# Swapping side chains in a minibinder for Pseudonocardia YbaB

The target is the DNA-binding protein YbaB from Pseudonocardia.

Target sequence: MDPRPSRHLTGLPSAPSSSAPTDTSDVRAWLADYRGRMEELRDRAERAQAQLEGLTATASSRDGAVTVTVNGSGALLELRFGSRAEEMPRARLADLVLTLSREAAADASRQVREVVEPVTAAGRAAR

Starting binder: EEEEEEEEEEEEEELEEALREIARAMKRELRRQLEELDQMEAFLDVYKKRQKKAPGNKKKRKKYVDELLSLVKELKNEVKKQLKQ

This is the structural model for those sequences.
């Protein structure tokens, strides 16, 4: 059974090292470095949030007949038909749009996880 | 109808849950930071008490320790402010 203190010990640059400063001359340097690491953590979280809010994923048919673009939640942003779509039966076109939408949404979901993982992994690595 | 709303909410919830996960990770780190700043403040309080008895320039040492305590308290206030956001 792992004790709670080991999970709360420092490991991130924003936290004190495993040893506190031994004299006051080291404390000032530690506090200045601490402020910088705190700002970096905030900046990293803000960047990840902005990446999620601006995230898009695109899927296209091989011949370019259909291109689908979705946002990070899988909502449709753009649907484009190329000249080859003009020759497709409407039922096939509808099936292709649905297939590409699912593919784009799956890609968006993978990208979301890739953005989030580094932010949450930094906390776990602090052990 | 409620089931259909739940499915649509689940899809929107993926992105919203990711955003909440980032916020939770940030708050967890801020709480850890606050705990460490509390420990630093306690260290400086003990050091200040002991420095009153030490030989040498008491006025200069007291001023320096008081400046460090002020910095720690300033940082604690910044962390507490971010936790309320």
């Amino acid at each position: 059974m792992d004790p709670r203190p080991s999970r709360h010990l420092t490991g991130l640059p924003s936290a004190p090292s495993s040893s506190a400063p031994t004299d006051t001359s080291d404390v000032r340097a530690w506090l200045a470095d601490y402020r910088g690491r705190m700002e970096e953590l905030r900046d990293r979280a803000e960047r990840a949030q902005a990446q999620l809010e601006g995230l898009t994923a695109t899927a296209s048919s091989r011949d370019g007949a259909v291109t689908v673009t979705v946002n990070g939640s899988g909502a449709l942003l753009e649907l484009r038909f190329g000249s080859r779509a003009e020759e497709m039966p409407r039922a096939r076109l509808a099936d292709l749009v649905l297939t590409l939408s699912r593919e784009a949404a799956a890609d968006a979901s993978r990208q979301v996880r890739e953005v989030v993982e580094p932010v949450t992994a930094a906390g776990r690595a602090a052990r | 109808e409620e089931e259909e709303e739940e499915e649509e909410e689940e899809e929107e919830e993926e992105l919203e849950e990711a955003l909440r996960e980032i916020a939770r990770a940030m708050k967890r780190e801020l709480r850890r930071q606050l705990e460490e700043l509390d420990q630093m403040e306690a260290f400086l309080d003990v050091y200040k008490k002991r420095q009153k008895k030490a030989p040498g320039n008491k006025k200069k040492r007291k001023k320096y320790v008081d400046e460090l305590l002020s910095l720690v308290k300033e940082l604690k206030n910044e962390v507490k402010k971010q936790l309320k956001q």

Every structure and binding outcome here is a computed prediction, with no experimental measurement behind it.

## Glu36Ile and Gln82Arg

What is the verdict on these binder swaps?

Prediction: Detrimental. In the starting design, Glu36 on the first helix rests against target Ala15 and Pro16, while Gln82 on the second grazes target Arg42. The new design cannot be placed reliably, so the cause is unclear. The starting design stays.

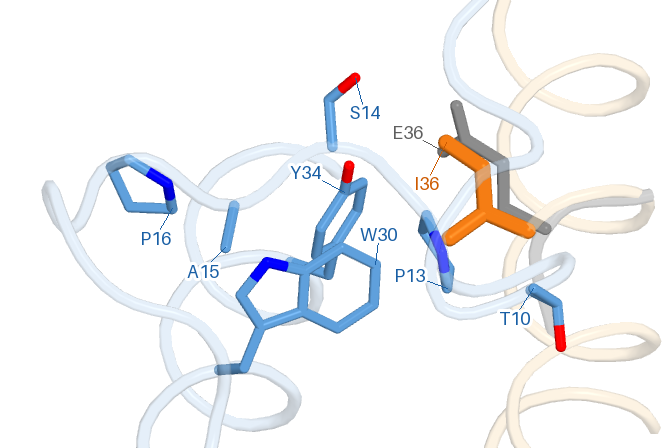
Glu36Ile near target Ala15, Pro16 and Tyr34, with the old side chain gray, the new one orange and target residues blue. Only one of the repeated predictions is pictured each time, with dashes for its possible hydrogen bonds; the text goes by what most predictions agree on, which may be fewer bonds.

## Leu19Arg and Glu36Asp

Does this version bind better than the best design so far?

Prediction: Yes, it binds better. Arg19 gives up leucine's contact with target Leu52 but stays against target Gln49, adding a backbone hydrogen bond. The shorter Asp36 leaves target Ala15 and Pro16 and brushes Leu9 and Leu12. Either swap could be responsible, and both carry forward.

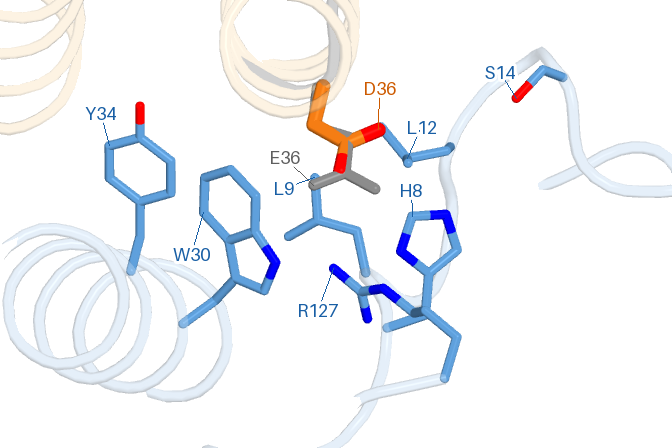
Glu36Asp near target Leu9, Leu12 and Tyr34.

## Leu15Val and Ala25Ile

Do these swaps reduce affinity?

Prediction: No, affinity seems to increase. Val15 keeps target Gly72 but loses Leu52 and Ser73, and binder Ala18 takes up Leu52. Ile25 extends alanine's contact with target Thr120 to Val119, plausibly burying more nonpolar surface. Both swaps are kept.

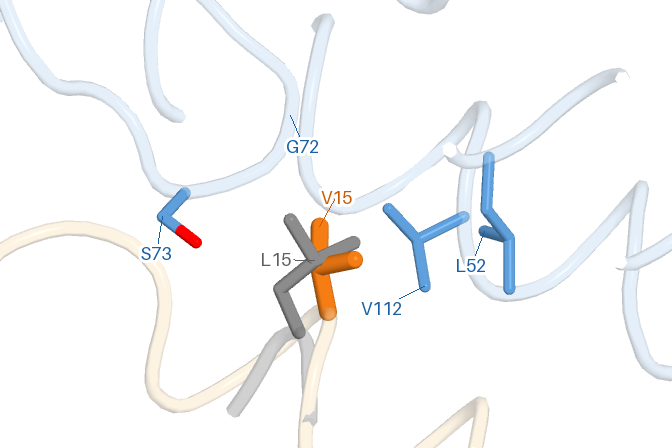
Leu15Val near target Leu52, Gly72 and Ser73.

## Asp36Pro and Phe43Gln

How does this pair fare?

Prediction: Strongly detrimental. In the best design so far, Asp36 now hydrogen-bonds to target Tyr34, and Phe43 lies against target Leu12. Pro36 meets target Trp30 instead, Gln43 makes no lasting contact, and the binder shifts position. Proline may distort the helix, and glutamine offers leucine little nonpolar surface. Neither is kept.

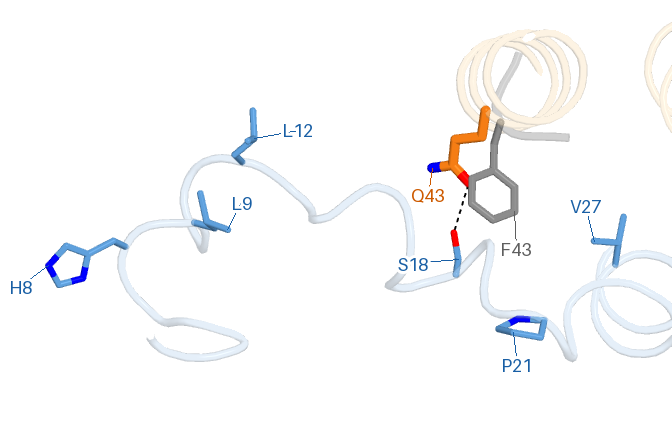
Phe43Gln near target Leu9, Leu12 and Val27.

## Arg19Ala and Gln33Leu

Is this a better binder than the best design so far?

Prediction: No, it is poorer. Ala19 makes a backbone hydrogen bond to target Gln49 but lacks arginine's packing there. Leu33 keeps glutamine's contact with target Met38 and loses Tyr34. Either loss could matter, and both swaps are dropped.

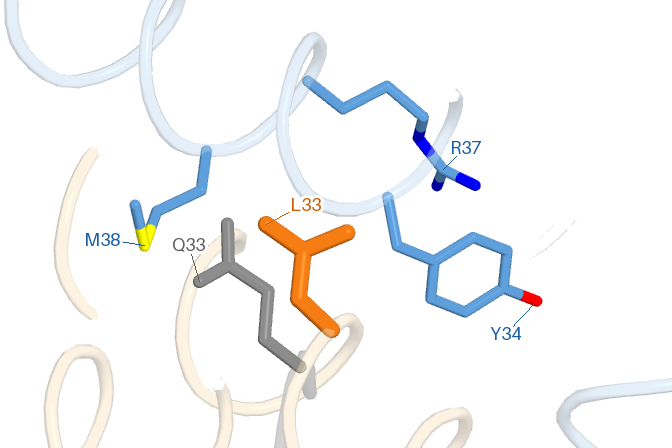
Gln33Leu near target Tyr34 and Met38.

## Glu29Arg and Asp36Gly

Do these swaps weaken binding?

Prediction: Yes, affinity seems to fall sharply. Glu29 touches target Leu41 and Gly123 and forms a salt bridge with Arg127, which an arginine might repel. Glycine removes the side chain that bonds to target Tyr34 and may loosen the helix. With no dependable model of the new complex, these remain inferences. Both are discarded.

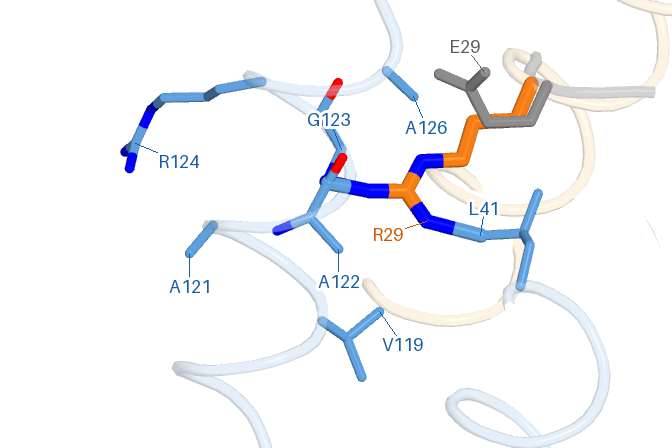
Glu29Arg near target Leu41, Val119 and Gly123.

## Met40Phe and Leu71Val

What is the verdict here?

Prediction: Strongly detrimental. Met40 nestles against target Val27 and Trp30, and Leu71, on the second helix, against target Leu31. The altered binder finds no convincing placement. A rigid ring may fit less well than flexible methionine, or valine may be too short. Neither swap stays.

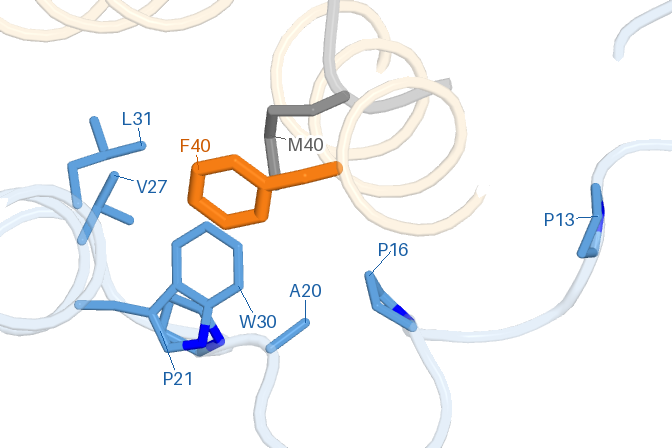
Met40Phe near target Pro21, Val27 and Trp30.

## Ile25Val and Leu71Asn

Does this version outdo the best design so far?

Prediction: No, it binds less well. Val25 preserves the contacts with target Val119 and Thr120, whereas polar Asn71 only skims the Leu31 that leucine covers. That makes position 71 the likelier cause, though it is not tested alone. Both are dropped.

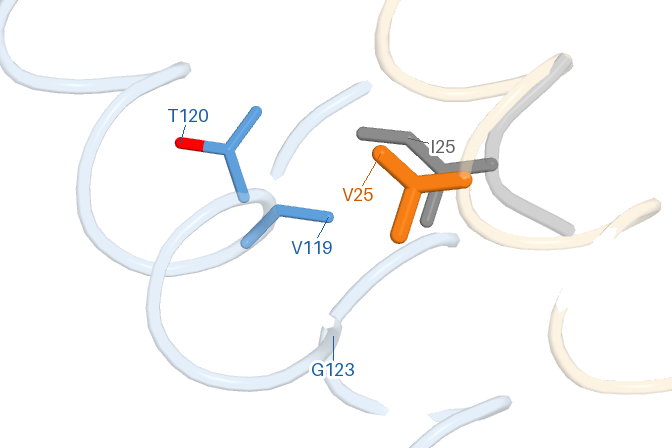
Ile25Val near target Val119 and Thr120.

## Met26Phe and Glu78Leu

Does this pair lower affinity?

Prediction: Yes, it seems to drop steeply. Met26 fits among target Leu41, Arg42 and Ala45, while Glu78 lightly touches target Arg35. Phenylalanine may crowd the first site, and leucine removes a complementary charge from the second, but the new complex is too uncertain to tell. Neither is retained.

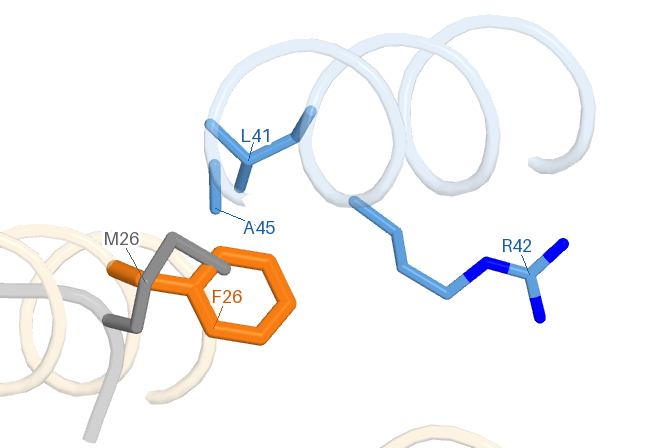
Met26Phe near target Leu41, Arg42 and Ala45.

## Ile22Asn, Met26Thr, Asp36Tyr and Phe43Trp

How do these swaps fare together?

Prediction: Strongly detrimental. Ile22 sits among target Ala45, Ala48, Gln49 and Val116. Asn22 and Thr26 bring polar groups to largely nonpolar sites, while Tyr36 and Trp43 add bulk where their predecessors meet target Tyr34 and Leu12. No reliable arrangement emerges to single out a cause, and all are dropped.

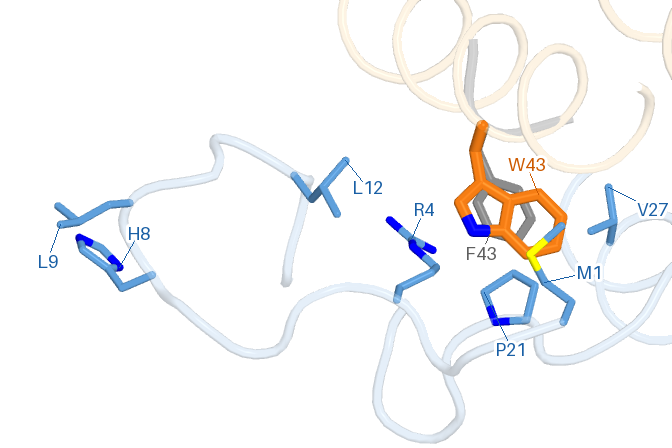
Phe43Trp near target Leu9, Leu12 and Val27.

## Glu14Pro and Leu30Tyr

Is this version a better binder than the best design so far?

Prediction: Yes, it is better. Pro14 trades glutamate's hydrogen bond with target Ser109 for contact with Ser73, which binder Glu13 also gains. Proline may suit this spot because it begins the helix. Tyr30 grazes target Arg42, where leucine has no regular partner. The pair carries forward with shared credit.

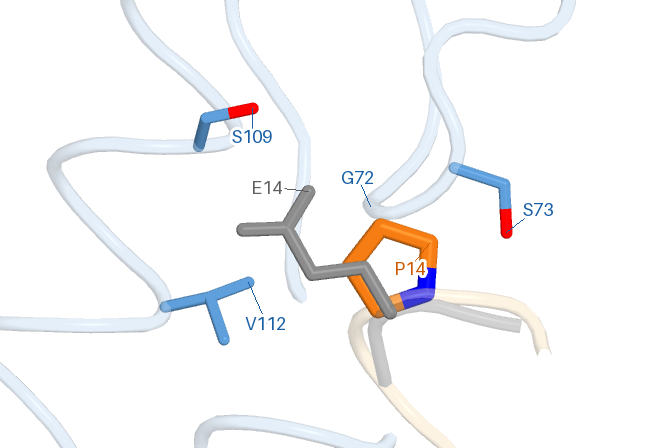
Glu14Pro near target Gly72, Ser73 and Ser109.

## Asp38Gln, Phe43Tyr, Lys49Arg and Leu75Asp

Do these swaps reduce affinity?

Prediction: No, affinity seems to rise. Phe43 by now only brushes target Val27, whereas Tyr43 reaches target Leu12 and Asp23. Asp75 exchanges leucine's packing against target Arg35 and Met38 for a salt bridge with Arg35, and binder Glu29 and Tyr30 pick up Met38. Binder positions 38 and 49 stay off the interface. Tyr43 and Asp75 are thus the likelier contributors, and all four swaps are kept.

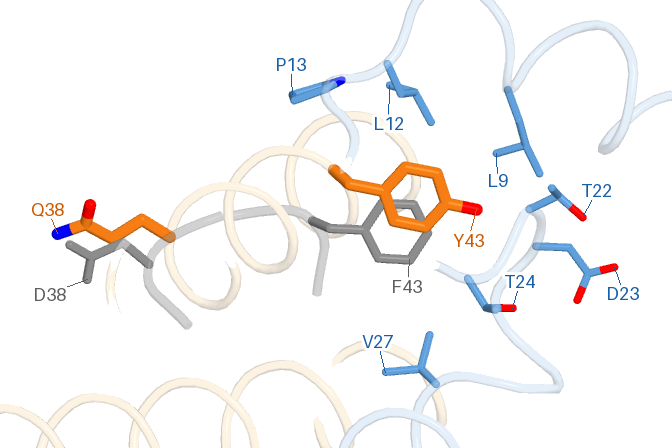
Phe43Tyr and Asp38Gln, shown with target Leu12, Asp23 and Val27.

## Met26Leu and Asn77Ala

What is the verdict on this pair?

Prediction: Neutral. Leu26 holds target Leu41 and Arg42 but loses Ala45, suggesting that a similarly sized aliphatic chain suffices. Binder position 77 has no lasting contact either way. The best design so far stands.

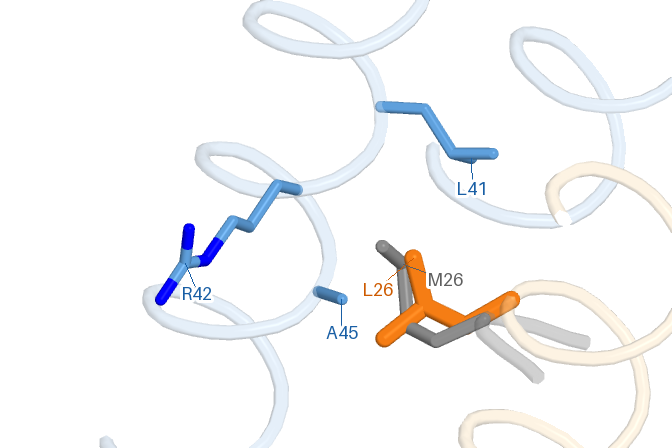
Met26Leu near target Leu41, Arg42 and Ala45.

## Arg19Lys, Tyr30Gln, Arg50Gln and Leu71Phe

Does this version bind better than the best design so far?

Prediction: No, they are on par. Like Arg19 at this stage, Lys19 lies along target Gln49 and Leu52, and it adds a salt bridge with Glu53. Gln30 loosens the contact with target Met38, and Phe71 keeps target Arg28 but loses Leu31. Binder position 50 remains unengaged. Gains and losses may cancel, and nothing carries forward.

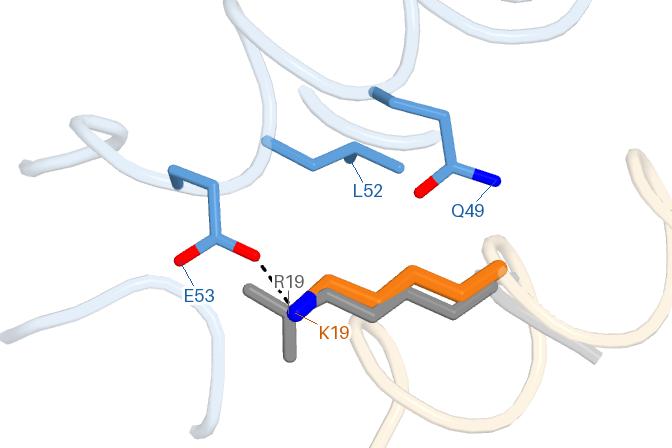
Arg19Lys near target Gln49, Leu52 and Glu53.

## Glu21Ile and Arg50Tyr

Do these swaps cost affinity?

Prediction: No, affinity seems steady. Ile21, like glutamate, only grazes target Val116, and Tyr50 finds no more of a partner than arginine does. The added nonpolar surface apparently goes unused. Neither is adopted.

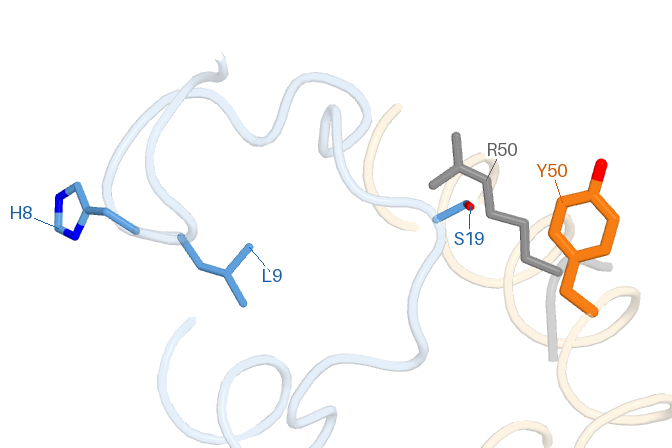
Arg50Tyr, shown with target His8, Leu9 and Ser19.

## Glu3Asp and Glu21His

How does this pair fare?

Prediction: Neutral. Binder position 3, in the opening loop, stays clear of the target. His21 replaces a glancing contact with target Val116 by a hydrogen bond to Thr120, which may gain little if it competes with water. Neither is kept.

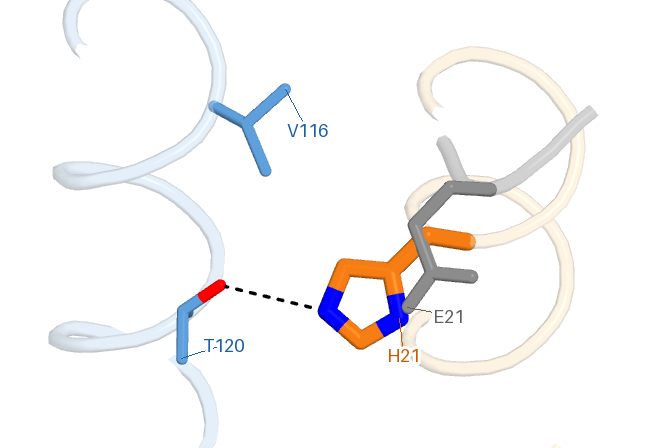
Glu21His near target Val116 and Thr120.

## Tyr47Arg and Glu67Val

Is this a better binder than the best design so far?

Prediction: No, they are about level. Arg47 loses tyrosine's contact with target Thr24, Val67 gives up the salt bridge with target Arg28, and binder Tyr64 loses its hydrogen bond to the Thr24 backbone. The contacts do not explain why this costs so little. Neither swap is kept.

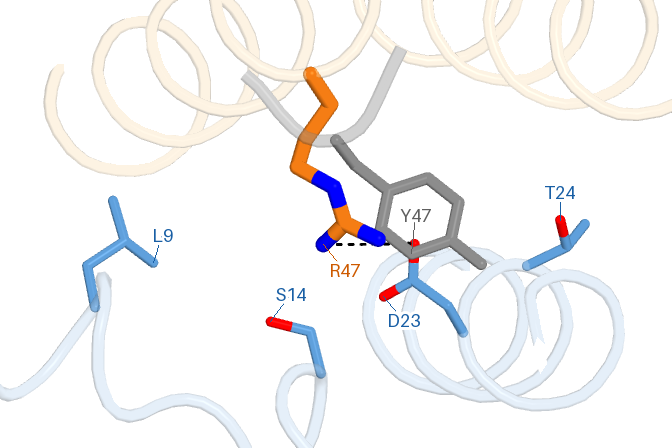
Tyr47Arg near target Asp23 and Thr24.

## The best design overall

The best design combines Glu14Pro, Leu15Val, Leu19Arg, Ala25Ile, Leu30Tyr, Glu36Asp, Asp38Gln, Phe43Tyr, Lys49Arg and Leu75Asp. It is predicted to bind far better than the starting design, with a confidently modelled interface.

Final binder: EEEEEEEEEEEEEPVEEARREIARIMKREYRRQLEDLQQMEAYLDVYKRRQKKAPGNKKKRKKYVDELLSLVKEDKNEVKKQLKQ

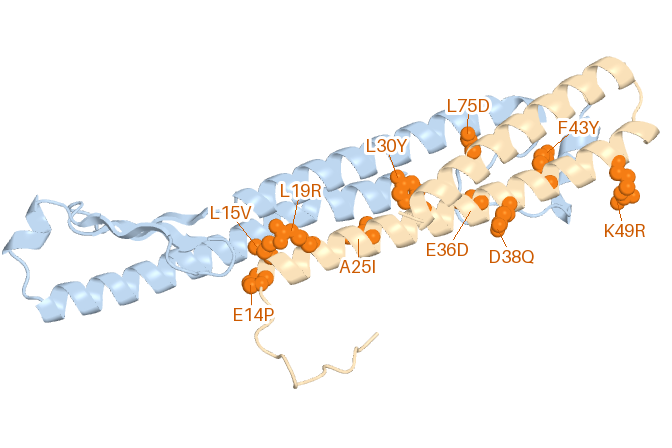
The final complex, with the target pale blue, the binder pale orange and side chains that differ from the start as orange spheres.

## What this target wants

Because swaps come in groups, preferences at single positions are inferences. The predictions favor aliphatic side chains along the binder's first helix: Ile22 against target Ala45 and Val116, Ile25 against Val119 and Thr120, methionine or leucine at 26 against Leu41, and Met40 against Val27 and Trp30. On the second helix, Leu71 covers target Leu31.

Around this core, they favor a long basic side chain at binder position 19 beside target Gln49, Tyr43 against target Leu12 and Asp23, Asp36 bonding to target Tyr34, and Asp75 pairing with target Arg35. Binder positions 21 and 50 appear tolerant.

The predictions discourage proline or glycine mid-helix at binder position 36, a positive charge at 29, phenylalanine at 26 or 40, and small or polar replacements at 22, 26 and 71.